Scientist: A loop tyrosine, ringed by binder side chains, stands out at this site on a Nudix hydrolase domain-containing protein from Micrococcales.

The target sequence is: MLNATLPRKRLIAQGLVRDDQGRVLLCELTYKTDWDLPGGVVDPHESPRQTIQREVREELGVDLRVGDLLTVNWLPPYRQWDDALLLVHDLGTHPDLAERASLQRSELRAVHWVRPEDVDQHVAPYVARHLRSVLADGPGELEDGLPV

The starting minibinder, 93 residues long, is: SNLDVEVETFKGEDGETVVMRMPRENLREVVRRLLRKMYIPPEEIQAALARVDRVLAEHPEEIALLILHVGDNVFQVLLTEDGKAYLILAVEQ

The two are predicted to dock like this:
């Protein structure tokens, strides 16, 4: 009852995986042309860390330790979507992950190691902004992918 | 976990057509996961899943075609007599 009347905001939780060369793991998706980090919407009664663990297991078929929070990024309303908070956690360095992953083919076409300077070629602009911020400046609070 | 989904993509002038093939029993979960990943509101997901459930129940071993309109997205669902389901979507540039 009380919870149904309180304001709500979507939570999205994603994980950042690097290889030995500092490249970022991006997922090529079946349902859109832009690539994105592994992760998804935080379910009720689930923490963002639990979301990342569940989504990585579902999407990539692996269990990875969820590390420190890298960004909290407020996403403004866009088209039919209300605003959201996007959390990105560090998943560490796993250079063989792309080879050993078992992909959920309903959601992923492929996974790719992408150099930091190339991320804007594959992702939505706000994703490019927050990836560049994390990779260049480290952890931070963002609005629409821009430092506050 | 895998849901036994096979995927092909076909390049066109204005984007790609993605065709997913799976056992009929996995169709509902595939649709649910995709619509969640596409940030479709829960009420619209439930409506779409109700239509999927209905076509599966009404055509248990027959060929059937269902056109799903969910927000601005259009999906085609084809059920075939060999127990498979096909989910077809256009991905724009």
């Amino acid at each position: 009852m009380l919870n149904a009347t309180l304001p709500r905001k979507r939570l999205i939780a994603q994980g950042l995986v690097r290889d030995d060369q500092g490249r970022v793991l991006l997922c090529e998706l079946t349902y859109k042309t832009d690539w994105d980090l592994p992760g998804g919407v935080v379910d009720p009664h689930e923490s963002p860390r639990q979301t990342i663990q569940r989504e990585v297991r579902e999407e990539l078929g692996v269990d990875l330790r969820v590390g420190d929070l890298l960004t909290v990024n407020w996403l403004p309303p866009y088209r039919q979507w209300d605003d959201a908070l996007l959390l990105v956690h560090d998943l560490g360095t796993h250079p063989d992950l792309a080879e050993r992953a078992s992909l959920q083919r309903s959601e992923l076409r492929a996974v790719h190691w992408v150099r930091p300077e190339d991320v804007d070629q594959h992702v939505a602009p706000y994703v490019a902004r927050h990836l560049r911020s994390v990779l260049a400046d480290g952890p931070g609070e963002l609005e629409d992918g821009l430092p506050v | 976990s895998n849901l036994d989904v096979e995927v092909e993509t076909f390049k066109g002038e204005d984007g790609e057509t993605v065709v997913m093939r799976m056992p009929r029993e996995n169709l509902r979960e595939v649709v649910r996961r995709l619509l969640r990943k596409m940030y479709i509101p829960p009420e619209e997901i439930q409506a779409a899943l109700a239509r999927v459930d209905r076509v599966l129940a009404e055509h248990p071993e027959e060929i059937a075609l269902l056109i799903l309109h969910v927000g601005d997205n259009v999906f085609q669902v084809l059920l075939t007599e060999d127990g498979k389901a096909y989910l077809i979507l256009a991905v724009e540039q």

Colleague: That is target Y31. Every structure and binding effect here is predicted by computation, not measured in a laboratory.

Scientist: With the starting binder as the baseline, does changing it by L34V hurt or help binding?

Colleague: Neither, by prediction. In the binder's first helix, leucine and valine both rest against target Y31, so the smaller side chain seems sufficient. The baseline keeps L34.

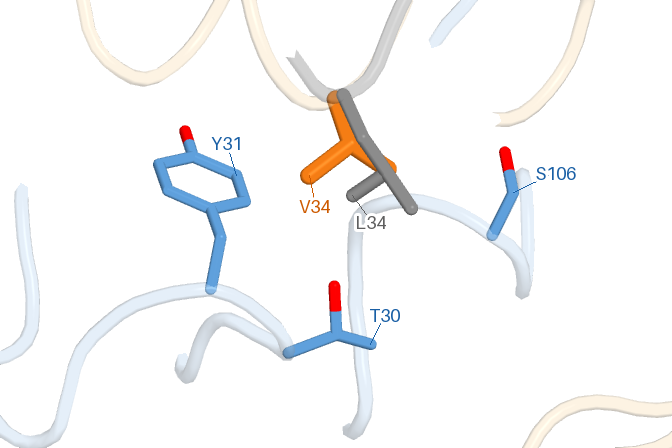
L34V beside target T30, Y31 and S106, with the old side chain gray, the new one orange and target residues blue. Only one of the repeated predictions is pictured each time, with dashes for its possible hydrogen bonds; the text follows the consensus of the predictions, so the two can differ.

Scientist: Does L34F send binding up or down, or leave it flat?

Colleague: Sharply down, in the model. Leucine sits against target Y31, but the mutant cannot be placed reliably. A rigid ring may be too bulky here.

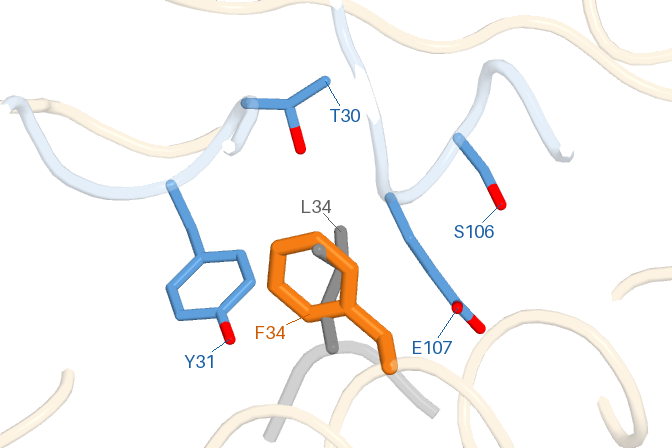
L34F with target T30, Y31, S106 and E107.

Scientist: Is binding preserved with R36H?

Colleague: Yes, predicted binding is essentially preserved. Arginine, in the first helix, forms a salt bridge with target D43 but lies near the target's positive R54. Histidine hydrogen-bonds to D43 and touches target V41, apparently an even trade. R36 stays.

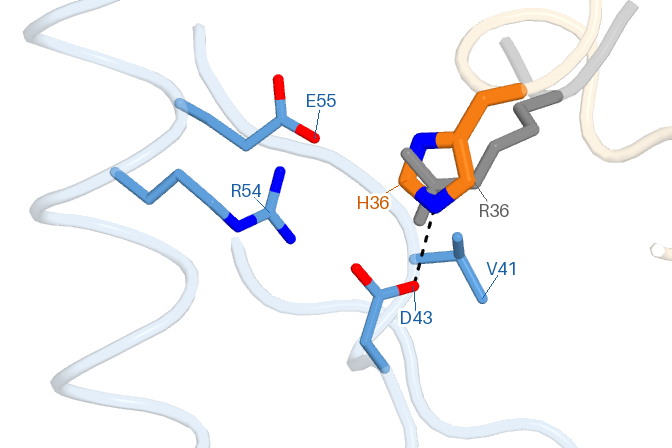
R36H with target V41, D43, R54 and E55.

Scientist: Does E92K help or hurt?

Colleague: Neither, as computed. Glutamate, on the binder's fifth strand, only grazes target T33, while lysine hydrogen-bonds to it through its backbone. That bond needs no particular charge, which may explain the indifference. The change is not kept.

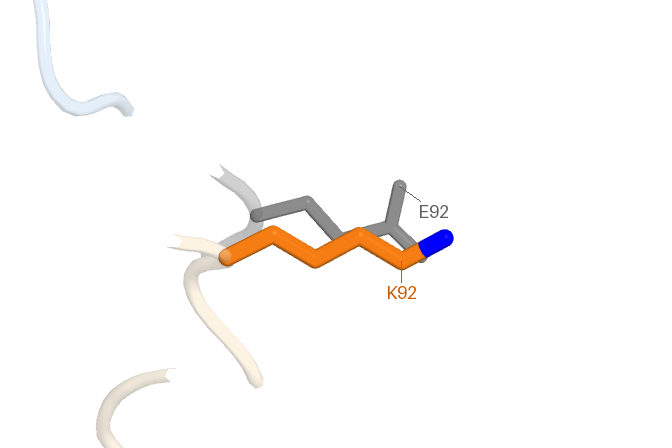
E92K, with no target residue near enough to draw.

Scientist: Up, down or flat for K37N with Y39F?

Colleague: Predicted binding goes down. Binder K37, in the first helix, forms salt bridges with target E55 and E59 and hydrogen-bonds to the backbone of target G39. Asparagine loses these, bonding to target E107 instead. In the following binder loop, phenylalanine keeps tyrosine's contacts with target I12 and V41 but loses W81. I suspect the lost charge, though the changes are not separated.

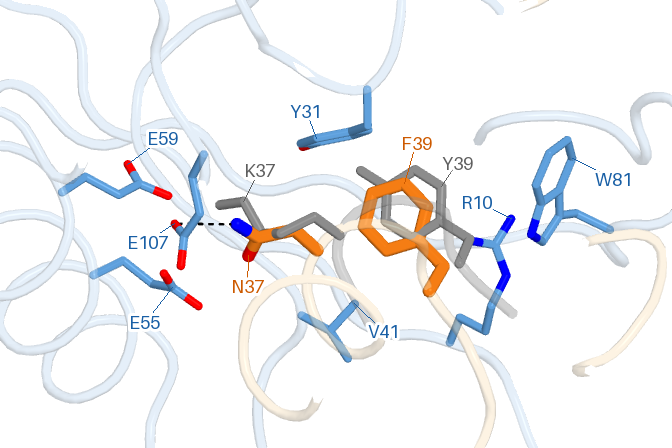
K37N and Y39F with target residues including Y31, V41, E55, E59 and W81.

Scientist: Does the V5Y mutant preserve binding?

Colleague: No, modelled binding is greatly reduced. This loop valine nestles against target R105 and S106, and tyrosine yields no convincing bound arrangement, perhaps for lack of room.

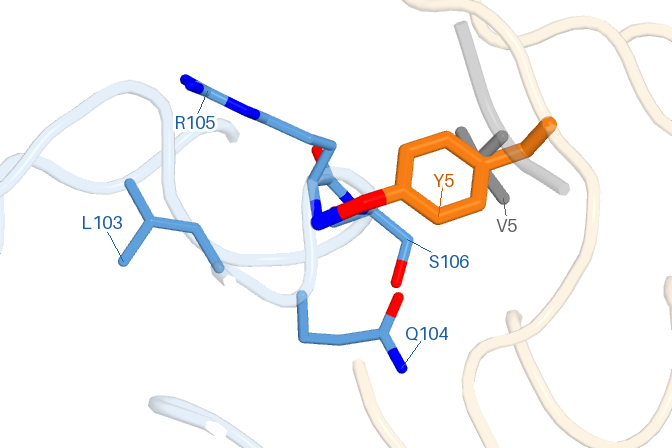
V5Y with target L103, Q104, R105 and S106.

Scientist: Does N2Q hurt or help?

Colleague: It is predicted to help, and becomes the baseline. Asparagine, in the binder's N-terminal loop, only brushes target L103 and Q104. Glutamine hydrogen-bonds to the target backbone at E58, S102 and Q104, although binder S1 loses its bond to Q104. The extra methylene probably brings the amide within reach.

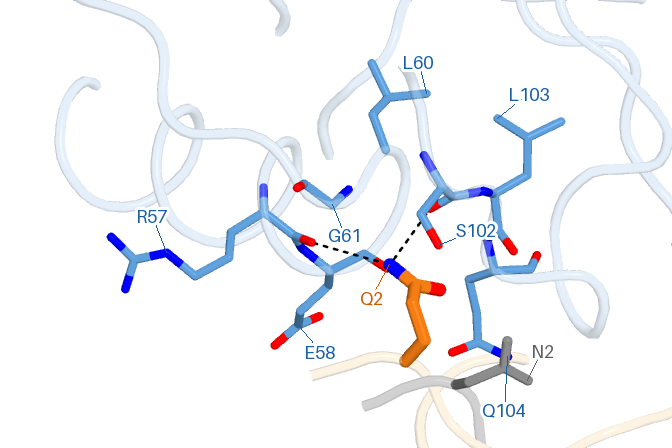
N2Q with target residues including E58, S102, L103 and Q104.

Scientist: Which way does binding move with E61G and L89F?

Colleague: Far up, by prediction, and both join the baseline. Binder loop position 61 has no lasting target contact either way, and position 89, on the fifth strand, loses its contact with target Y31. Elsewhere, binder R33 gains a salt bridge with target E58, binder Q2 a hydrogen bond to target S102, and binder V18 a contact with target T30. The binder may settle differently, but neither change can be credited alone.

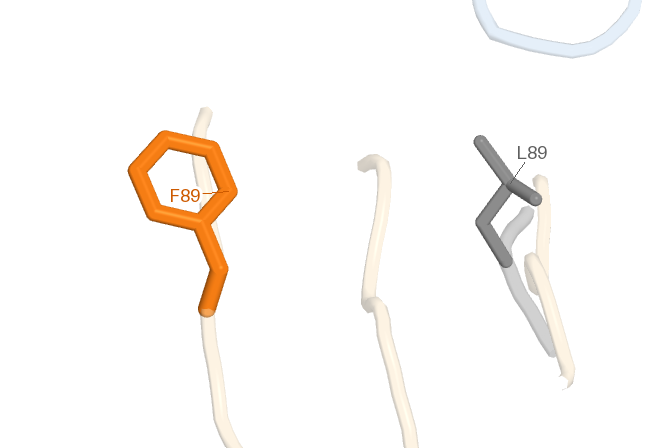
L89F, with the old binder overlaid on the new pose and no target residue close enough to show.

Scientist: Is binding preserved with L3N?

Colleague: No, it is predicted to fall steeply. The backbone of this loop leucine hydrogen-bonds to target Q104, whereas asparagine merely skims target L103. Binder Q2 also loses its hydrogen bonds to target E58 and S102, suggesting that leucine holds the loop in position.

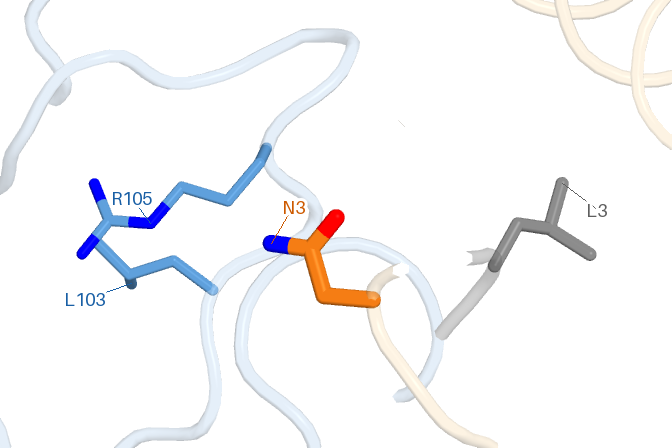
L3N with target L103 and R105, the old binder overlaid on the new pose.

Scientist: Do K37Y and Q93W together help or hurt?

Colleague: They hurt badly in the model, which finds no dependable placement. Tyrosine cannot replace lysine's salt bridges to target E55 and E59. But the binder's terminal Q93 also touches target K32 and bonds through its backbone to target R79, so either change could be responsible.

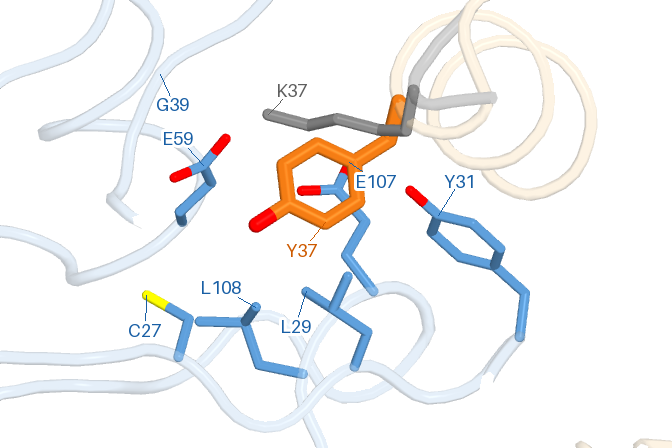
K37Y with target residues including Y31, G39, E59 and E107.

Scientist: Up, down or flat for I67H?

Colleague: Far down, as computed. Isoleucine, on the binder's third strand, lies against target T30 and Y31. Histidine holds no lasting contact, and binder Q2 and L3 lose hydrogen bonds too. A polar ring seems a poor substitute for branched hydrocarbon here.

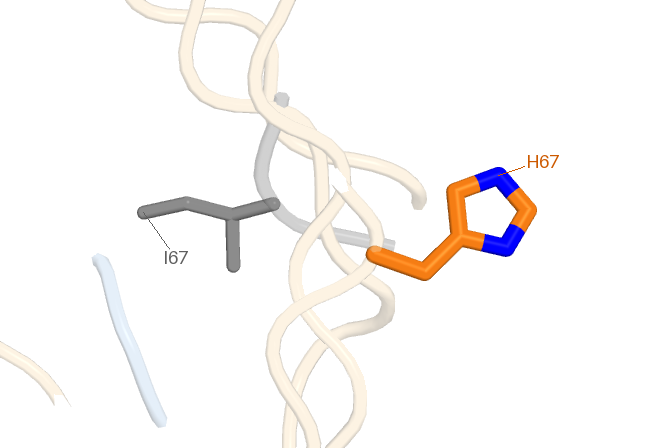
I67H, with the old binder overlaid on the new pose and no target residue within drawing range.

Scientist: Does L34F preserve binding on the current baseline?

Colleague: No, predicted binding again drops sharply. Leucine now touches target Y31 and E107, and phenylalanine still gives no trustworthy complex. Since valine was tolerated earlier, a size limit seems likely.

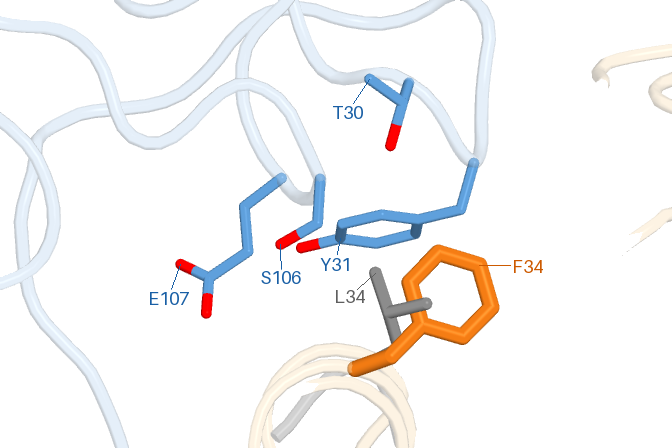
L34F beside target T30, Y31, S106 and E107.

Scientist: Does V55L hurt or help?

Colleague: It helps, by prediction, and is carried forward. Neither residue, in the binder's second helix, keeps contact with the target. Binder Q93 gains a hydrogen bond to the backbone of target T33, but the contacts do not explain how.

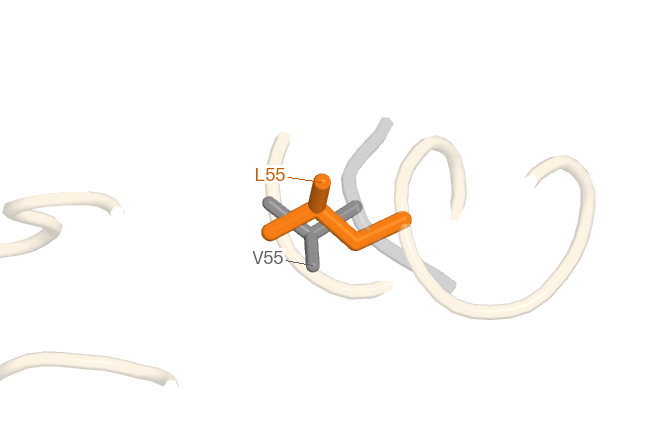
V55L, with no target residue close enough to draw.

Scientist: Where does binding go with Y39F and D72E?

Colleague: It stays flat in the model, so the baseline stands. Phenylalanine keeps target I12 and V41 but loses R10 and W81. At binder loop position 72, aspartate scarcely reaches target R79, while the longer glutamate forms a salt bridge with it. The effects may cancel, or both be small.

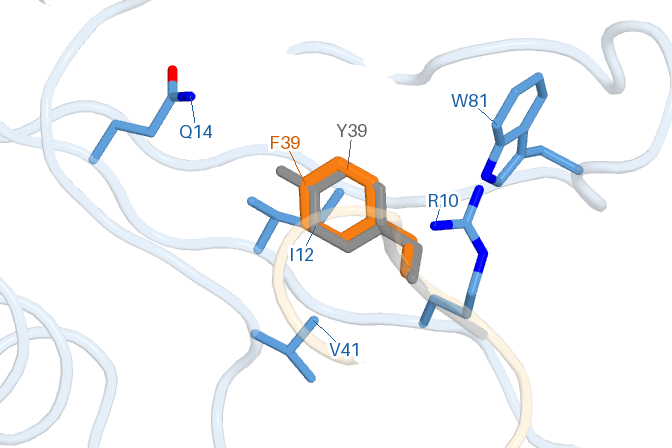
Y39F with target R10, I12, Q14, V41 and W81.

Scientist: Is binding preserved in the R36N mutant?

Colleague: No, it is predicted to be much weaker. The salt bridge with target D43 becomes a hydrogen bond, and binder Q2 and L3 lose bonds to target S102 and Q104. Histidine also gave up that bridge and was tolerated, so charge alone is an unlikely explanation. Its contact with target V41 may have compensated, though the baseline differed.

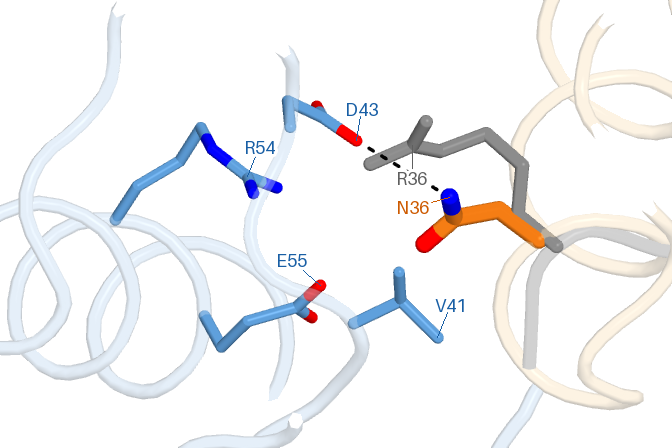
R36N with target V41, D43, R54 and E55.

Scientist: Do L35F and Y39F help or hurt?

Colleague: Neither, as modelled, and they are not kept. Position 35, in the first helix, has no persistent target contact before or after. F39 retains tyrosine's contacts with target R10, I12, V41 and W81, suggesting that the ring matters more than the hydroxyl.

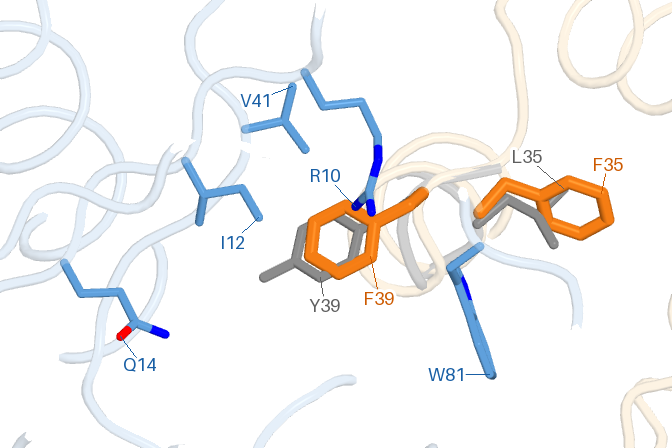
L35F and Y39F with target R10, I12, Q14, V41 and W81.

Scientist: Which design comes out best overall?

Colleague: The one carrying N2Q, V55L, E61G and L89F. It is predicted to bind far better than the start, with a confidently modelled interface.

Its sequence is: SQLDVEVETFKGEDGETVVMRMPRENLREVVRRLLRKMYIPPEEIQAALARVDRLLAEHPGEIALLILHVGDNVFQVLLTEDGKAYLIFAVEQ

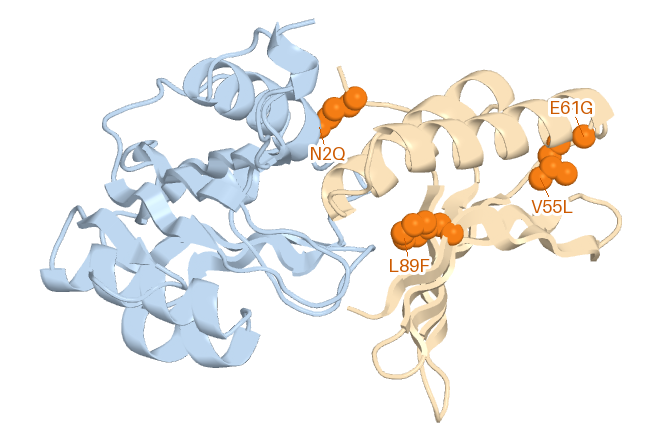
The final complex, with the target pale blue, the binder pale orange and side chains that differ from the start as orange spheres.

Scientist: So what does this target want from a binder?

Colleague: The predictions favor aliphatic side chains around target Y31, supplied by binder L34 and I67, and a small one like binder V5 beside target S106. They favor binder Q2 reaching the target backbone, with L3 beside it.

They also appear to favor a positive K37 facing target E55 and E59, and an aromatic ring at binder position 39 against target I12 and V41, though both inferences rest on paired changes. Opposite target D43, arginine suits binder position 36, with histidine tolerated on the starting design. Keep L55 and the G61 and F89 pair too, despite their lack of steady target contact.

The predictions argue against aromatic bulk at binder positions 5 and 34, asparagine at 3 or 36, and histidine at 67.